A lone arginine stood out in a site whose other charged residues were all aspartates. The site spanned strands and loops of a chagasin-domain protein (proteinase inhibitor family I42) from Chloroflexales, and the binder was a nanobody. All structures and outcomes described here were computed, and none was measured.

Target: MVVTLPPASPEVTLAVGQVIRLIPPQDAAGWNISYSDDILTMLTAADQVDHPGDTGWQLRAIRPGQTDAMVTSRPEPCPTSQPCSPPVMQFTLSVIVRT

Starting nanobody: QVQLQESGGGLVQAGGSLTLSCAVSGLTFRLKVMGWFRQAPGKEREFVAAIKLSDDKTYYTDSVKGRFTISRDNAKNTVFLQMNSLKPEDTAVYYCAASLLVSVRGYDPRFPWKYWGQGTQVTVSS

Numbering is sequential along each chain. Residues from 100 upward belong to the binder's CDR3, and lower numbers are the target's unless marked otherwise. Initially, CDR3 lay along the target's N32–Y35 strand, near that arginine, R74, while the binder's K32 in CDR1 paired with D37 and D38. Each design was compared with the parent sequence, the best one at that point.

## Design 1

V104S+G106Y+P109D likely gave a better predicted interface than the starting sequence and became the parent sequence. S104 kept valine's backbone pairing with I33 and added hydrogen bonds to N32 and the I33 backbone. Y106 packed against N32 and made a backbone hydrogen bond to it, where glycine had only grazed it. Position 109 made no steady contact before or after. Fuller engagement of the strand plausibly helped, though no mutation was isolated.

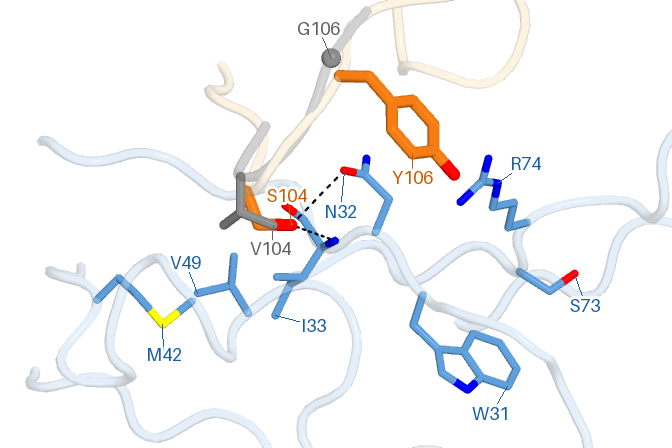
V104S and G106Y near the target's N32, I33 and V49, with old side chains gray, new ones orange and target residues blue. Each close-up shows one of several predicted models, with close polar atoms joined by dashes; only those that persist from model to model count as bonds in the text.

## Design 2

For Y106Q, the computed call was worse. Glutamine only brushed N32 and R74, giving up tyrosine's packing and backbone hydrogen bond. S103, S104 and R105 also lost their bonds to N32, suggesting that packing at 106 steadied this whole stretch.

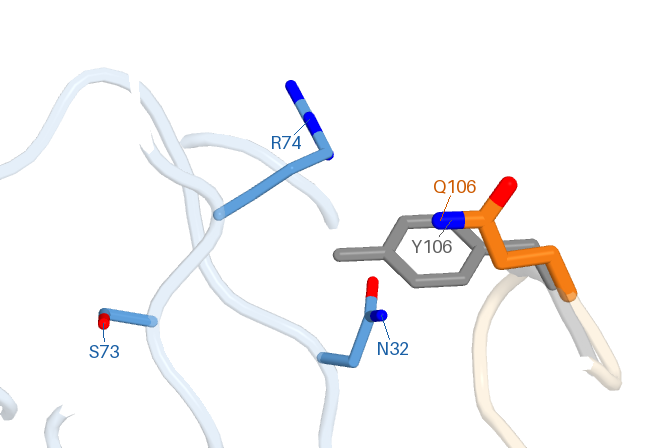
Y106Q with the target's N32, S73 and R74.

## Design 3

When S104N was introduced, predicted binding weakened. Asparagine kept the I33 pairing and gained hydrogen bonds to D50 and the W31 backbone, but positions 103, 104 and 105 all lost theirs to N32. The larger side chain may have disturbed the fit around N32.

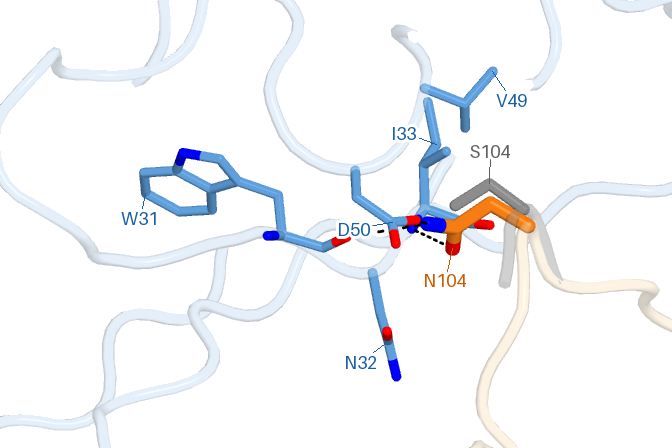
S104N among the target's W31, N32, I33, V49 and D50.

## Design 4

Taken on its own, L101M appeared to favor binding in the model, and it was carried forward. Methionine packed on S34 and Y35 as leucine had, but lost S36. Its flexible, unbranched chain may have fitted the strand surface better, although the contacts did not explain the gain.

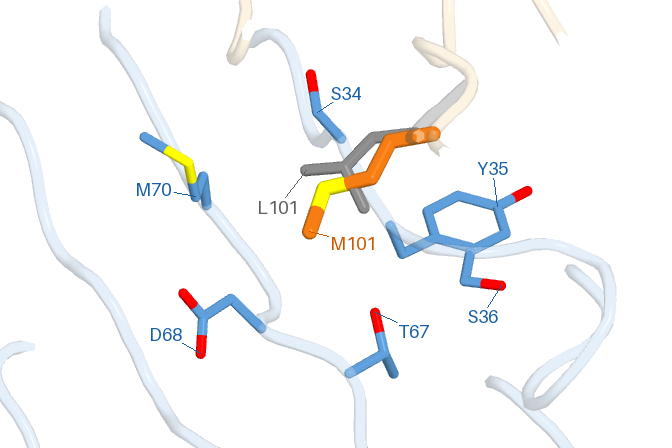
L101M beside the target's S34, Y35, S36, D68 and M70.

## Design 5

The predicted interface for F111Q was likely worse than that of the parent sequence. Phenylalanine had rested on S34, which glutamine hardly reached. R110 lost its contacts with S73 and V88, and S103 its bond to N32, though M101 gained M70. The ring may have supported the neighboring loop.

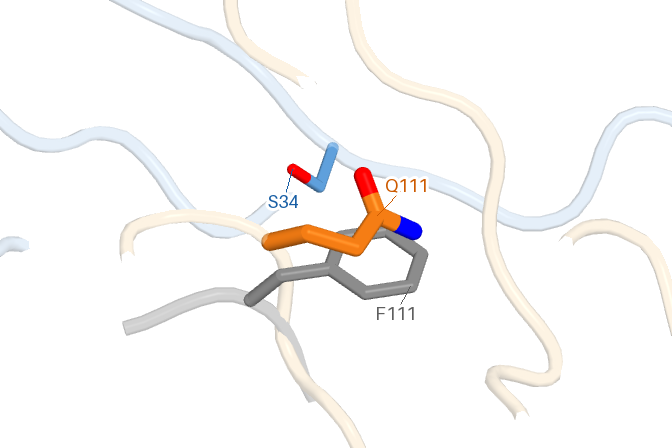
F111Q beside the target's S34.

## Design 6

K32R+Y106G+F111L drew a computed call of worse. The binder's R32 kept the salt bridge to D37 but not to D38. G106 lost its hold on the target's N32, L111 scarcely touched S34, and R110 again lost S73 and V88. Any of the three mutations could have contributed.

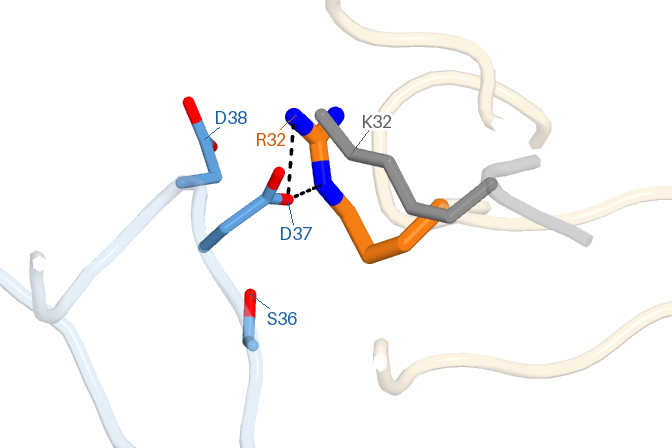
The binder's K32R with the target's S36, D37 and D38.

## Design 7

With L100R+R105A+Y106N introduced, predicted binding was greatly weakened. Position 100 only grazed S36 either way. A105 gave up arginine's packing on D50 and backbone bond to N32, N106 made no steady contact, and S103 and S104 lost their N32 bonds too. Losing this network probably outweighed removing a positive charge near R74.

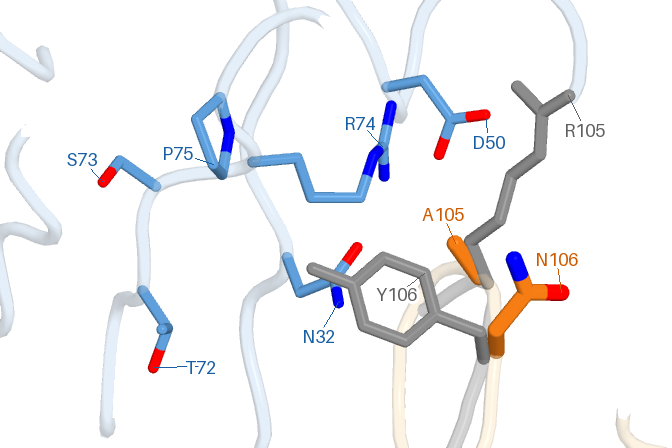
R105A and Y106N near the target's N32, D50 and R74.

## Design 8

Taken together, K32N+S103G+R110K appeared to disfavor predicted binding. The binder's new asparagine replaced the salt bridges to D37 and D38 with neutral hydrogen bonds. G103 lost serine's bond to the target's N32, and K110 kept V88 but lost T72 and S73. New hydrogen bonds elsewhere, including Y106 to D50, apparently did not compensate.

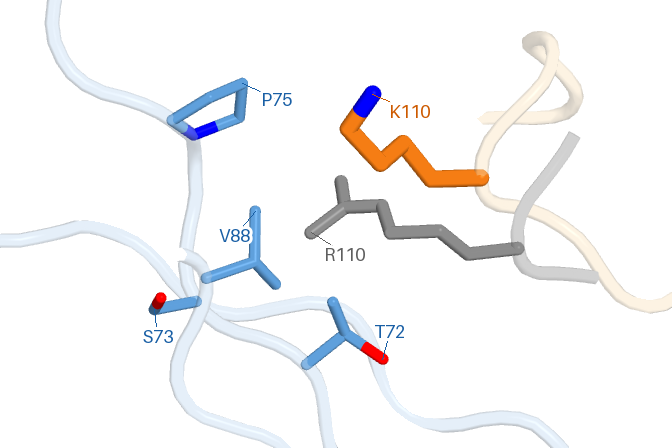
R110K with the target's T72, S73, P75 and V88.

## Design 9

V102Y was predicted to be far worse than the parent sequence. Valine had paired its backbone with Y35 and packed against Y35 and D37. With tyrosine, the complex could not be modelled reliably, so crowding by the ring remained only a plausible cause.

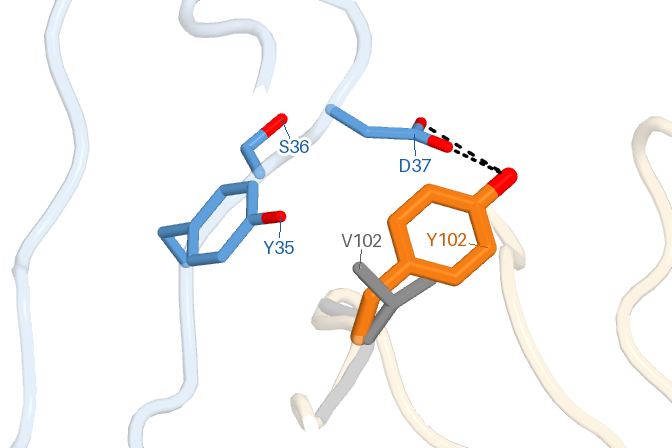
V102Y beside the target's Y35, S36 and D37.

## Design 10

For W113Y, the computed call was better, and it joined the parent sequence. Neither aromatic residue touched the target steadily. Elsewhere, D108 gained a salt bridge to R74, R105 no longer sat close to that like charge, M101 packed on M70 and F111 on Q90. The hydrogen bonds from S103 to N32 and R110 to S73 were lost. The smaller ring may have let CDR3 settle differently.

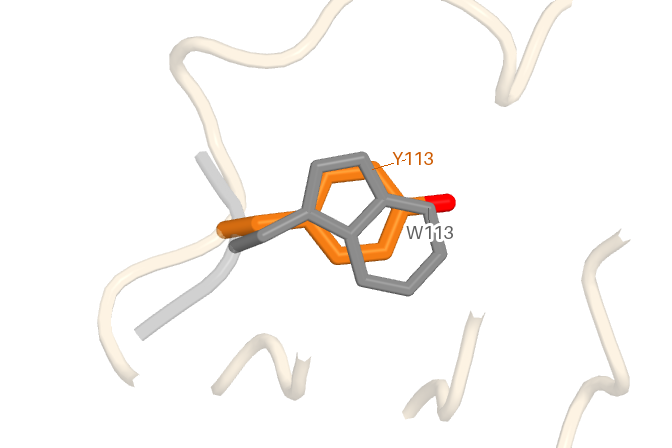
W113Y, with no target residue close enough to be drawn.

## Design 11

When D109G was introduced, modelled binding weakened sharply. Aspartate had only brushed T72, and glycine made no steady contact. However, the D108–R74 salt bridge and the packing on M70 and Q90 disappeared, and R105 again sat near R74. Glycine's flexibility may have undone the loop's arrangement.

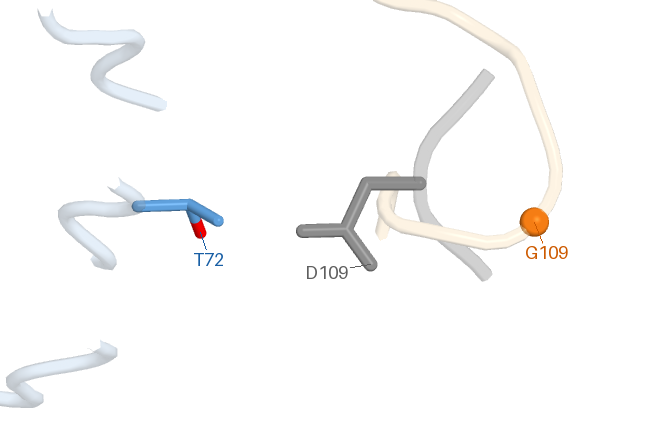
D109G near the target's T72.

## Design 12

On its own, R105K appeared binding-neutral in the prediction, and the parent sequence kept arginine. Lysine preserved the backbone bond to N32 and both the packing and salt bridge with D50. A long, positive side chain seemed sufficient.

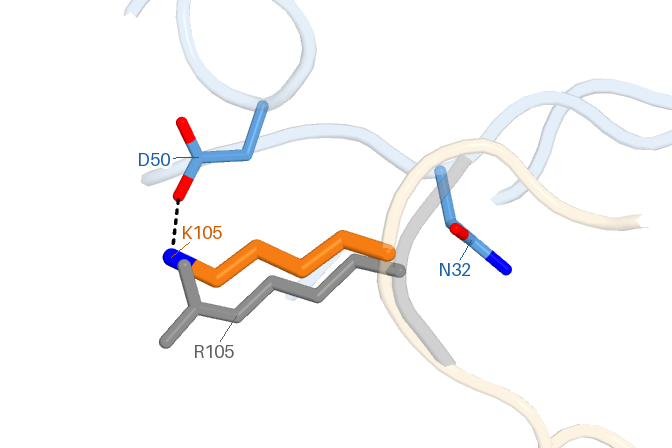
R105K with the target's N32 and D50.

## Design 13

K32Y in the binder's CDR1 gave a far worse predicted interface. Lysine had bridged D37 and D38, whereas tyrosine yielded no trustworthy binding pose. A bulky, uncharged ring probably suited this acidic pair poorly.

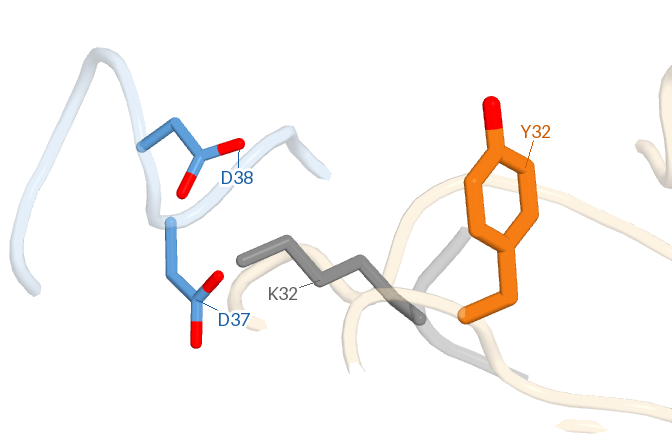
The binder's K32Y, laid onto the earlier design's pose, with the target's D37 and D38.

## Design 14

D108W received a computed call of worse. Tryptophan packed against R74 in place of aspartate's salt bridge, and S104 gained a backbone bond to N32. Although aromatic rings can stack on arginine, an opposite charge seemed more useful here.

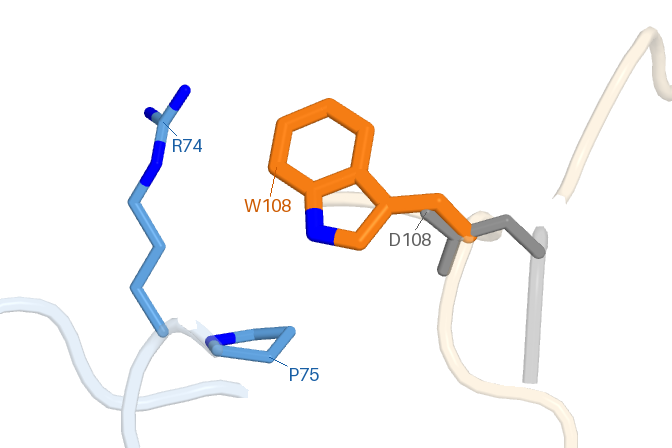
D108W beside the target's R74 and P75.

## Design 15

Introducing Y106R left predicted binding essentially unchanged, and tyrosine was retained. Arginine kept the backbone bond to N32 and the packing on N32 and R74, so an aromatic ring was apparently not required. A new hydrogen bond to the G30 backbone may have offset repulsion from R74.

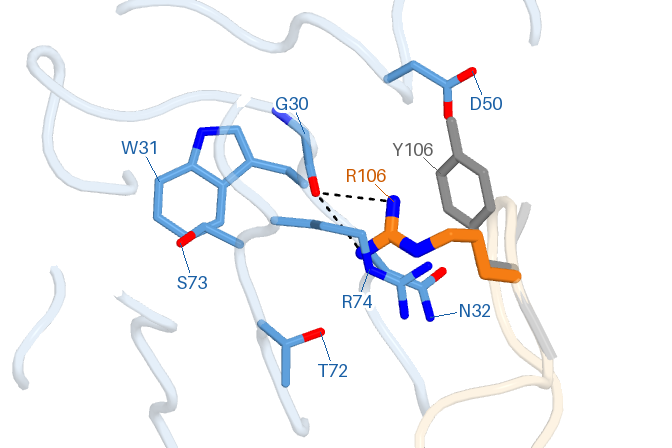
Y106R near the target's G30, N32 and R74.

## Design 16

Taken alone, Y106N appeared to disfavor binding in the model. Asparagine kept the backbone bond to N32 but packed on neither N32 nor R74, while R105 came up against R74's like charge. As with glutamine, the amide seemed a poor substitute for the broad, flat group of tyrosine or arginine.

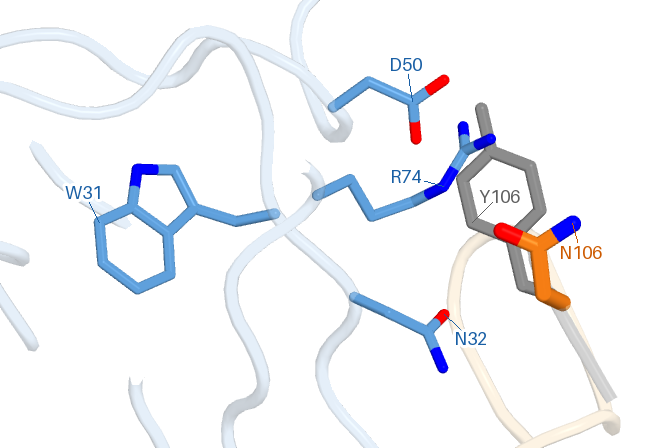
Y106N with the target's W31, N32, D50 and R74.

## The resulting sequence

The best overall was design 10, carrying L101M+V104S+G106Y+P109D+W113Y. It was predicted to bind far better than the starting nanobody, with a confidently modelled interface.

Final nanobody: QVQLQESGGGLVQAGGSLTLSCAVSGLTFRLKVMGWFRQAPGKEREFVAAIKLSDDKTYYTDSVKGRFTISRDNAKNTVFLQMNSLKPEDTAVYYCAASLMVSSRYYDDRFPYKYWGQGTQVTVSS

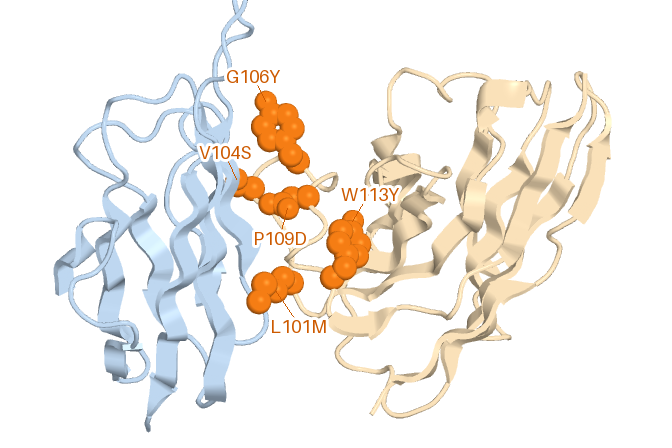
The final complex, with the target pale blue, the binder pale orange and side chains that differ from the start as orange spheres.

## What the predictions favored

The predictions favored a CDR3 laid along the target's N32–Y35 strand, with backbone pairing from 102 to Y35 and from 104 to I33. Compact side chains suited these positions: valine at 102 and serine at 104. The target's N32 drew hydrogen bonds from positions 104 to 106, with tyrosine or arginine at 106 packing over it and R74. M101, F111 and P112 supplied further packing around S34, M70 and Q90.

Around that strand, the models favored opposite charges: the binder's K32 against D37 and D38, arginine or lysine at 105 against D50, and aspartate at 108 against R74. Y113 and D109 were preferred despite little direct contact, probably because they shaped the loop.

The substitutions to avoid, on these predictions, were above all tyrosine at binder positions 32 or 102 and glycine at 109, followed by amides at 104, 106 or 111 and tryptophan at 108.